Designing a minibinder for translation initiation factor IF-1

IF-1 is a small protein that helps bacterial ribosomes begin translation, and our target is the version from the Parcubacteria group. Its binding site spans strands, loops and a short helical stretch, and mixes hydrophobic side chains with arginines and histidines.

Target sequence: MSLRQNVRKEGTVREILPGPMFRVRLDEGQEVLAHLAGKLRVHFIKILTGDRVILELPDDKSHRGRIVYRK

Starting binder, 92 residues: MTEEEKFEIVYEELFEYLIKEYEKRVPPSERNAFTAINFVYNDGMSPFLLEKVKELFPDKNIKSLKDVEKIGFDEDDVVMDFLDEIERRYNQ

A model of the two together, with the target as the first chain:
């Protein structure tokens, strides 16, 4: 099994979009789209605008990732 | 069969299943990351994933997606690859 390279970054949820997807502003300043990781979904974690979250992204340039933790 | 080989089978079959069923149900003009993630969460993934994991791990007494998490299969890797593939095929 090939594991993805992932980087973790912290940010603030700015908008909830259809899907749902989440627009997240990273602390570095860029915005990315993210879905809720399945681990959080199966535990019924709710994400709201303003929440602080940790994302996993495939690399530093990615425009899309997943939310893996709600602070 | 090793657990790693079983995880590879689940991964490959889930990925192929998601592509096939998504494209069957969602017309080309609507195909993007938003409808893809909605499909995964509402229509496509959980029953197939549970059935496949129960088949390959009958001794683990799998009853829910929490049990799948506990045995260490991370279906989010499949979801990430599925979303990437839909974006590659149909949009940015």
């Amino acid at each position: 099994m090939s594991l993805r390279q992932n980087v973790r970054k912290e940010g603030t949820v700015r908008e909830i979009l259809p899907g749902p997807m989440f627009r997240v502003r990273l602390d570095e300043g860029q915005e990315v789209l993210a879905h809720l990781a399945g681990k959080l979904r199966v535990h019924f974690i709710k994400i709201l605008t303003g929440d602080r979250v940790i994302l996993e992204l495939p690399d530093d340039k990615s425009h899309r990732g997943r939310i893996v933790y709600r602070k | 069969m090793t657990e790693e080989e079983k995880f590879e089978i689940v991964y490959e079959e889930l990925f192929e299943y998601l592509i096939k069923e998504y494209e069957k149900r969602v017309p080309p003009s609507e195909r993007n990351a938003f409808t893809a993630i909605n499909f995964v969460y509402n229509d496509g993934m959980s029953p197939f994933l549970l059935e496949k994991v129960k088949e390959l791990f009958p001794d683990k007494n799998i009853k829910s997606l929490k049990d799948v998490e506990k045995i260490g299969f991370d279906e989010d890797d499949v979801v990430m690859d599925f979303l990437d593939e839909i974006e590659r095929r149909y949009n940015q």

Every structure and binding effect described here is computed, not measured.

In the starting model, the binder's helix 2 lays Phe34 and Ile37 against target Met21 and its surroundings. Helix 4 meets target Lys39, Val42 and His43, while the acidic helix 5 faces target Arg4, Arg64 and Arg66. Each mutant is made from, and compared with, the best design so far, called the template. Its replacements are kept only if it improves on that template.

Mutant 1. If the binder is given V79E, it will likely bind the target worse. Val79 rests against target His35, whereas the glutamate forms a salt bridge with target Arg41. Binder Phe34 also loses target Leu17 and Leu33, and binder Asn38 loses a hydrogen bond, so the new ion pair may come at the expense of helix 2's fit.

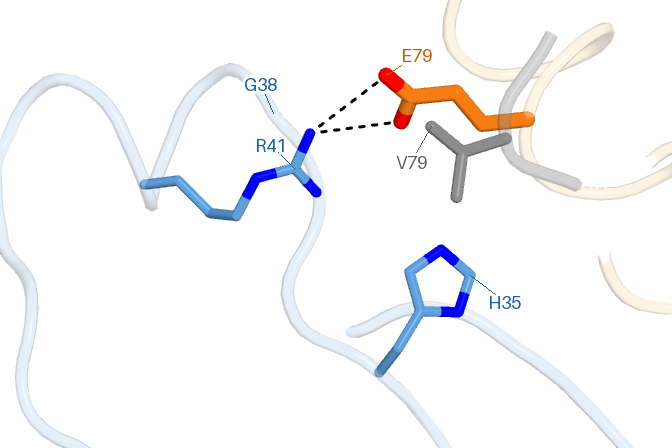
V79E, with the old side chain in gray, the new one in orange, and target His35, Gly38 and Arg41 in blue. Dashes in these pictures mark polar contacts in a single prediction; the text goes by what most predictions agree on, which may be fewer bonds.

Mutant 2. E4D+D81L is predicted to make a looser binder than the template. Glu4 only grazes target Met1, but Asp81 has a salt bridge with target Arg4, and neither new residue holds a steady contact. The lost charge pair is the likelier cause, though the two replacements are not tested separately.

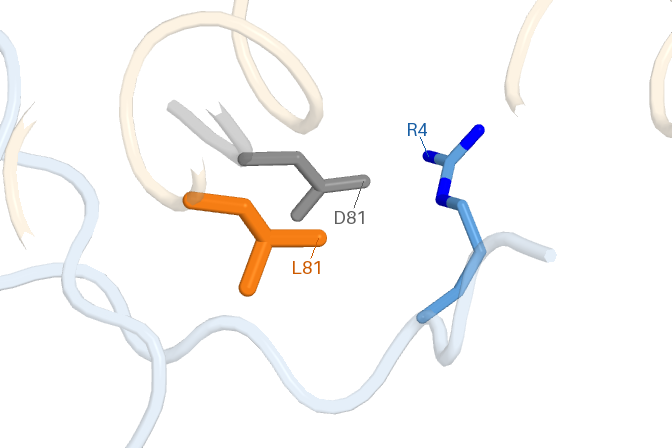
D81L beside target Arg4.

Mutant 3. Under E75P+D76W, predicted binding is far worse. In the template, Glu75 brushes target Gly38 and Arg41, while Asp76 sits against target Ala37 and hydrogen-bonds to the Gly38 backbone. The mutant cannot be placed reliably on the target. Tryptophan may be too large for so close an approach, and proline may disturb the binder's backbone.

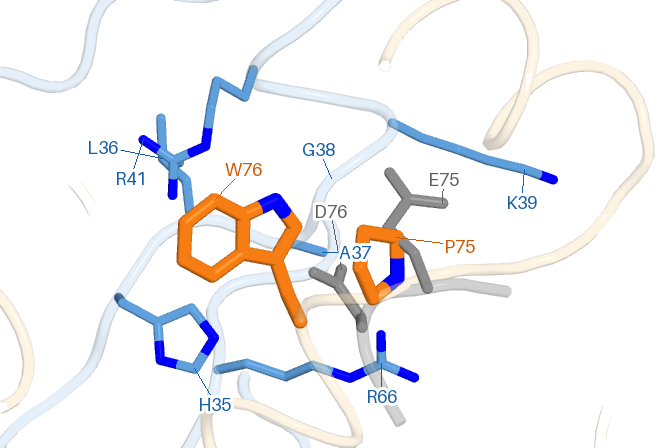
E75P+D76W with target Ala37, Gly38, Arg41 and their neighbors.

Mutant 4. Given A33L+E75P, the binder is expected to bind worse. Leu33 leans on target Arg64, which alanine hardly reaches, and Pro75 gives up the glutamate's faint contacts. Binder Phe34 loses target Leu33, and binder Asn38 loses its hydrogen bond to target Gly19. The extra bulk may nudge helix 2 aside, although the proline could also be responsible.

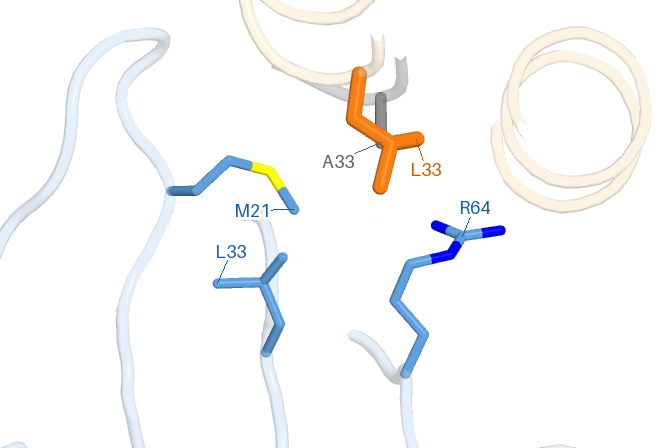
Binder replacement A33L with target Met21, Leu33 and Arg64.

Mutant 5. I37F+E69L likely loosens binding relative to the template. Ile37 fits against target Gly19, Met21 and His35, and Glu69 touches target Lys39 and hydrogen-bonds to His43. The mutant's modelled position is too uncertain to show new contacts. A rigid ring may fit poorly at position 37, but this pair alone cannot assign the blame.

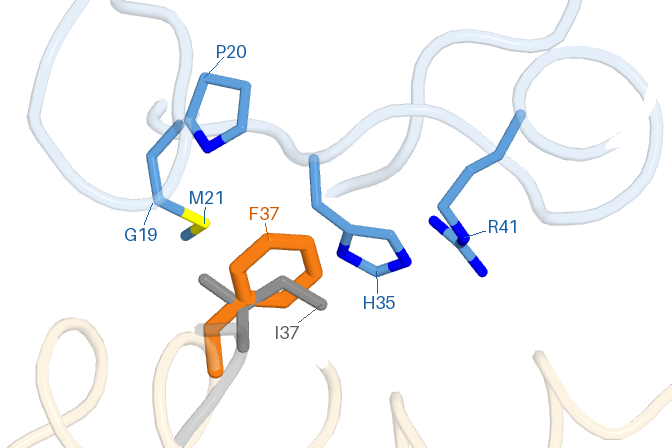
I37F among target Gly19, Met21, His35 and Arg41.

Mutant 6. Under E8R+L65P, computed binding is about the same, so the template stays. Position 8 has no lasting target contact with either side chain. Proline drops Leu65's contact with target Val42, which suggests that this contact is dispensable, or that a new salt bridge from binder Asp74 to target Arg66 offsets it.

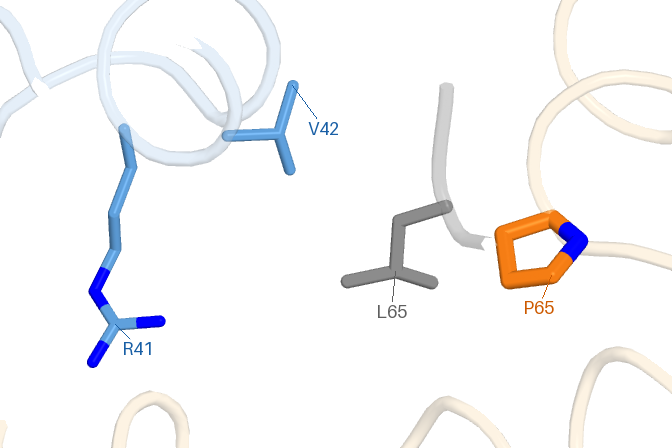
L65P near target Arg41 and Val42.

Mutant 7. If the binder receives F7M+F34K, it will likely bind far worse. Phe7 touches target Met1, and Phe34 covers the hydrophobic patch of target Leu17, Met21 and Leu33. No dependable complex emerges for the mutant. Putting a charged lysine on that patch is the more plausible problem, though position 7 may contribute.

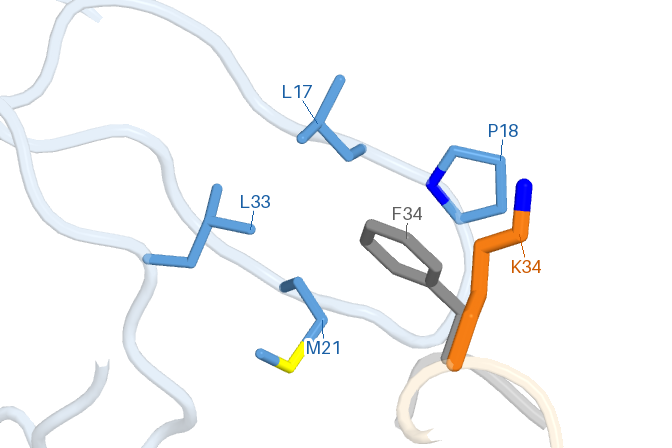
F34K facing target Leu17, Pro18, Met21 and Leu33.

Mutant 8. I37V+L65M makes for a looser binder in the prediction. Valine, one carbon smaller than isoleucine, keeps target Gly19 and Met21 but no longer reaches His35. Met65 only skims target Val42, where leucine sits snugly. Thinner packing may explain the decline, which comes despite two added salt bridges elsewhere.

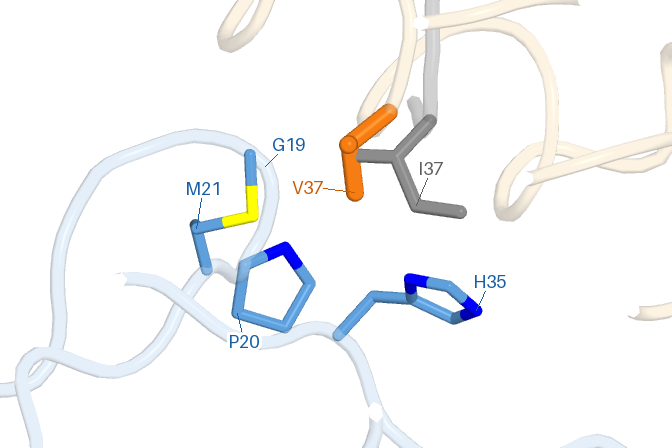
I37V with target Gly19, Pro20, Met21 and His35.

Mutant 9. Under A33R+D84A, binding is predicted to be far worse. Asp84 pairs with target Arg4 and Arg64, and Ala33 lies at the edge of target Met21 and Arg64. The mutant has no trustworthy placement. Removing a negative charge while adding a positive one near the same arginine probably spoils the electrostatic match.

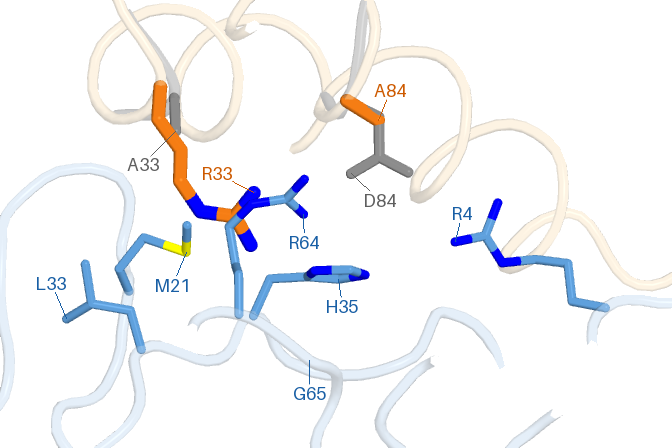
A33R+D84A laid onto the template's pose, with target Arg4, Met21 and Arg64.

Mutant 10. With I37N alone, the binder will likely bind worse. Isoleucine offers a nonpolar surface to target Gly19, Met21 and His35, and with asparagine the model cannot settle on a clear binding arrangement. Because the two side chains are broadly similar in size, this suggests that position 37 needs hydrophobic character.

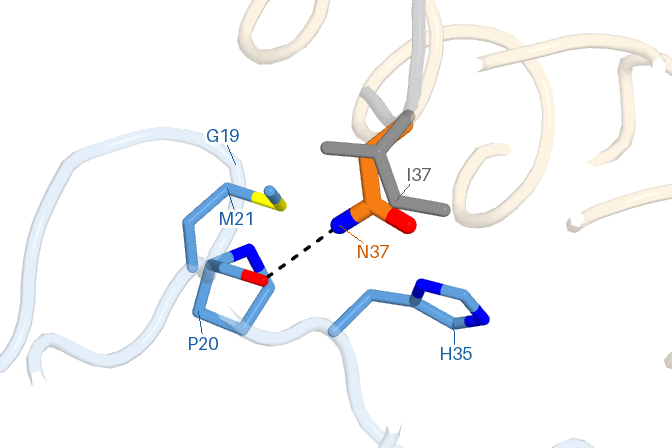
I37N beside target Gly19, Pro20, Met21 and His35.

Mutant 11. M80D likely makes a tighter binder than the template. Met80 lies among target Arg4, His35, Pro58, Gly65 and Arg66, a largely polar, positive setting. Aspartate still touches Arg4, and adds hydrogen bonds to target Gln5 and His35 and a salt bridge with Arg66. It appears to satisfy polar groups that methionine merely covers. This mutant becomes the template.

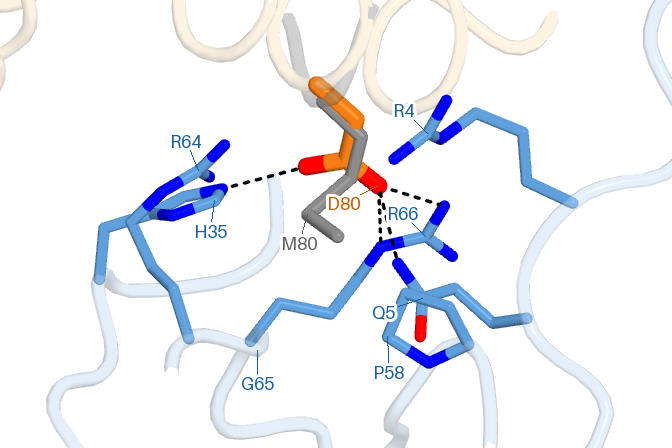
M80D amid target Arg4, Gln5, His35 and Arg66.

Mutant 12. Under D80E+D84E, modelled binding is far worse. Glu80 rests on target His35 but lacks the aspartate's hydrogen bonds and its bridge to target Arg66. Glu84 keeps target Arg4 but loses Arg64, and binder Tyr41 slips off target Gly19 and Pro20. The charges are unchanged, so extra length at one or both positions probably misplaces the carboxylates.

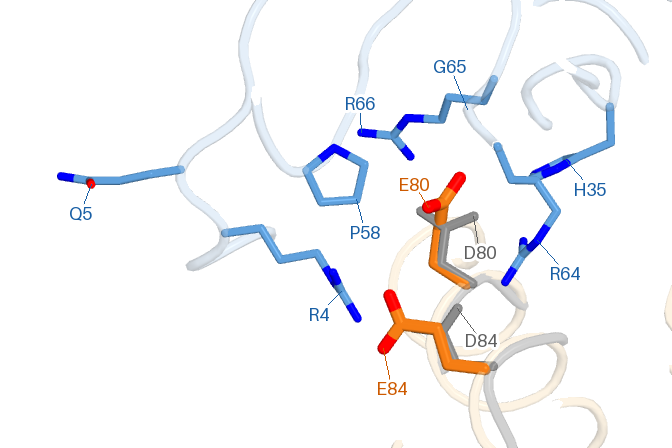
D80E+D84E with target Arg4, His35, Arg64 and Arg66.

Mutant 13. If given F34I+I37V, the binder is expected to bind worse. Phe34 now spans target Leu17, Pro18, Met21 and Leu33, of which isoleucine reaches only Pro18. Val37 keeps its predecessor's partners this time, while binder Asn38 and Tyr41 lose contacts around target Gly19. The pattern points toward the missing aromatic ring, without clearing the valine.

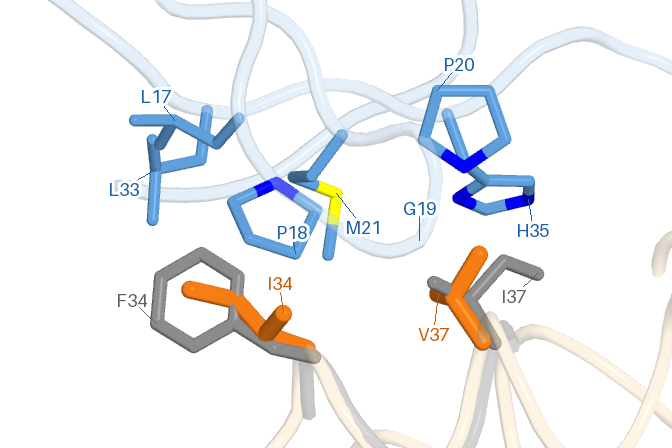
F34I+I37V against target Leu17, Pro18, Met21, Leu33 and His35.

Mutant 14. Y11F+D77E likely leaves the binder neither tighter nor looser, and is not kept. Phe11 lacks the tyrosine's contact with target Met1. Glu77 lets go of target Ser2 but preserves the salt bridge to Arg66, so this position seems to accept either acid.

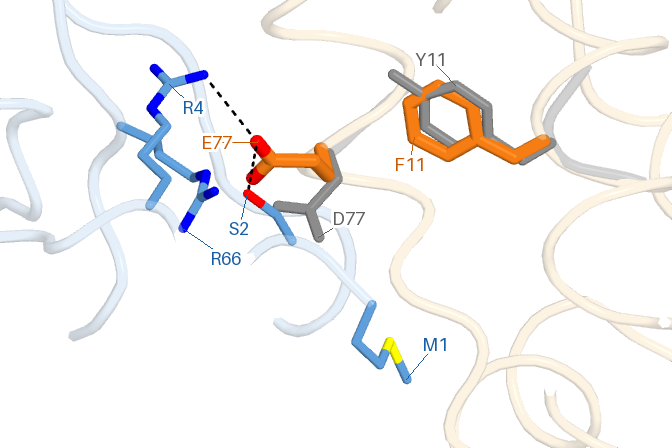
Y11F+D77E with target Met1, Ser2, Arg4 and Arg66.

Mutant 15. Under I37M+E69L, predicted binding is better. Met37 retains target Gly19, Met21 and His35 and extends to Arg41, while Leu69 keeps target Lys39 and adds Val42. Binder Glu75 also gains a salt bridge with target Arg41. E69L appears in mutant 5 too, so flexible methionine seems to fit better than phenylalanine, although the templates differ at position 80. Both replacements are carried forward.

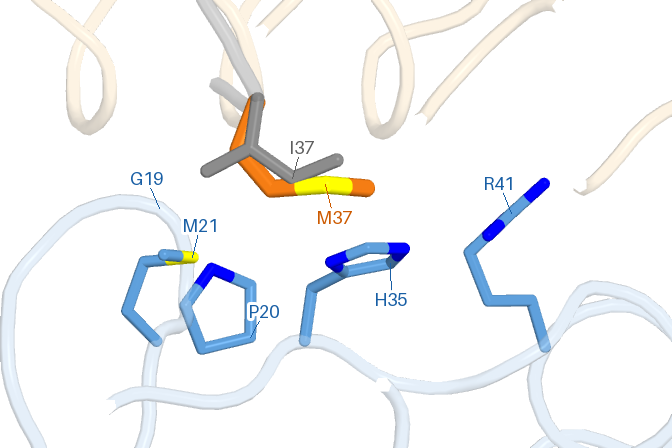
I37M among target Gly19, Met21, His35 and Arg41.

Mutant 16. Given F34S+L83V, the binder will likely bind far worse. Serine trades Phe34's broad hydrophobic coverage for a hydrogen bond to the backbone of target Pro18. Val83 keeps the leucine's contact with target Arg64 but falls short of His35. Both remove nonpolar surface, and the new hydrogen bond apparently cannot compensate.

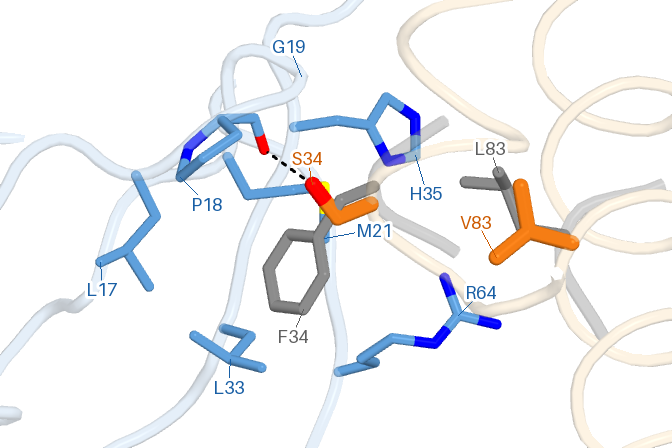
F34S+L83V with target Pro18, Met21, His35 and Arg64.

Mutant 17. E8K+L65M is predicted to make a tighter binder than the template. Neither glutamate nor lysine at position 8 engages the target steadily, and Met65 has only a glancing contact with target Val42, where leucine has a firm one. These contacts do not explain the gain. Both replacements join the template.

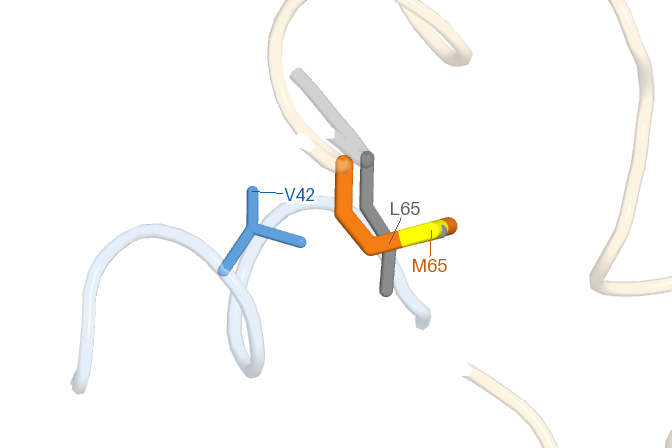
L65M next to target Val42.

Mutant 18. Under L69W+D76Q, computed binding is far worse. Leu69 sits against target Val42, while Asp76 touches target Ala37 and Arg66 and hydrogen-bonds to the Gly38 backbone. Where the mutant sits is unclear. Tryptophan may crowd the target's helix, or the longer, neutral glutamine may fail to stand in for aspartate.

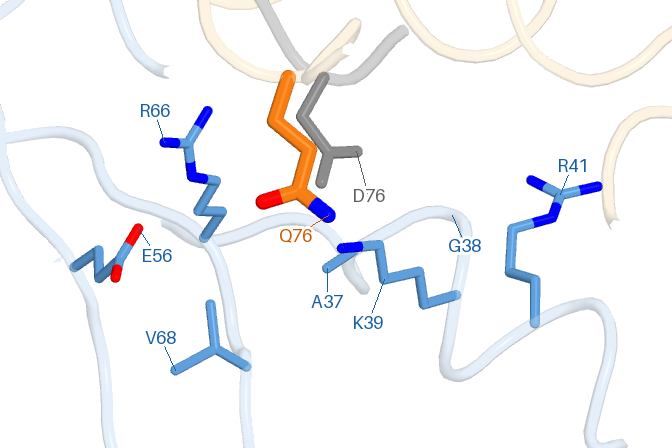
D76Q near target Ala37, Gly38 and Arg66.

The best design overall is mutant 17, which carries E8K+I37M+L65M+E69L+M80D and is predicted to bind far better than the starting binder.

Final sequence: MTEEEKFKIVYEELFEYLIKEYEKRVPPSERNAFTAMNFVYNDGMSPFLLEKVKELFPDKNIKSMKDVLKIGFDEDDVVDDFLDEIERRYNQ

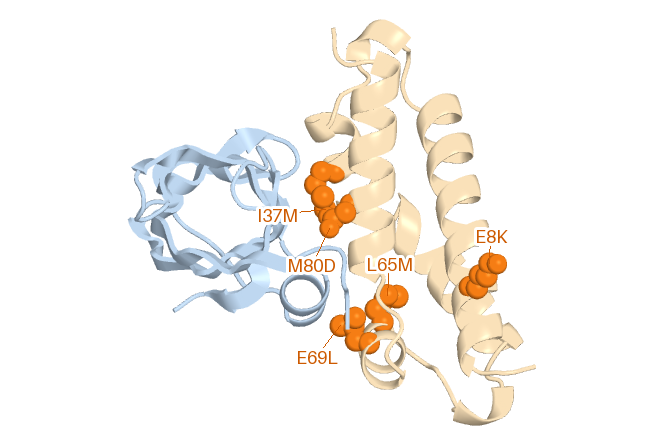
The final complex, with the target in pale blue, the binder in pale orange and the side chains that differ from the start as orange spheres.

For this target, the predictions favor a hydrophobic helix 2 alongside an acidic helix 5. On helix 2, binder Phe34 covers target Leu17, Pro18, Met21 and Leu33, and every mutant lacking that ring fares worse, though each also carries a second replacement. Position 37 calls for a nonpolar side chain with some reach, and does best as methionine, paired with a leucine at position 69 that meets target Val42. Binder Asn38 and Tyr41 hold the neighboring target loop at Gly19 and Pro20.

On helix 5, the predictions favor precisely placed negative charges. The clearest case is binder Asp80, which engages target His35 and Arg66 and improves the prediction by itself. Around it, the binder presents Asp76 to the backbone of target Gly38, either acid at position 77 to target Arg66, Asp81 to target Arg4, and Asp84 and Glu87 to target Arg64. Binder Leu83 adds nonpolar contact with target His35 and Arg64.

The predictions argue against asparagine at binder position 37 and against an extra glutamate at 79, even though it makes a salt bridge. With the caution due to paired replacements, they also discourage small or charged residues at 34, bulk at 33, replacing Asp76, removing the acids at 81 or 84, and lengthening Asp80 and Asp84 together.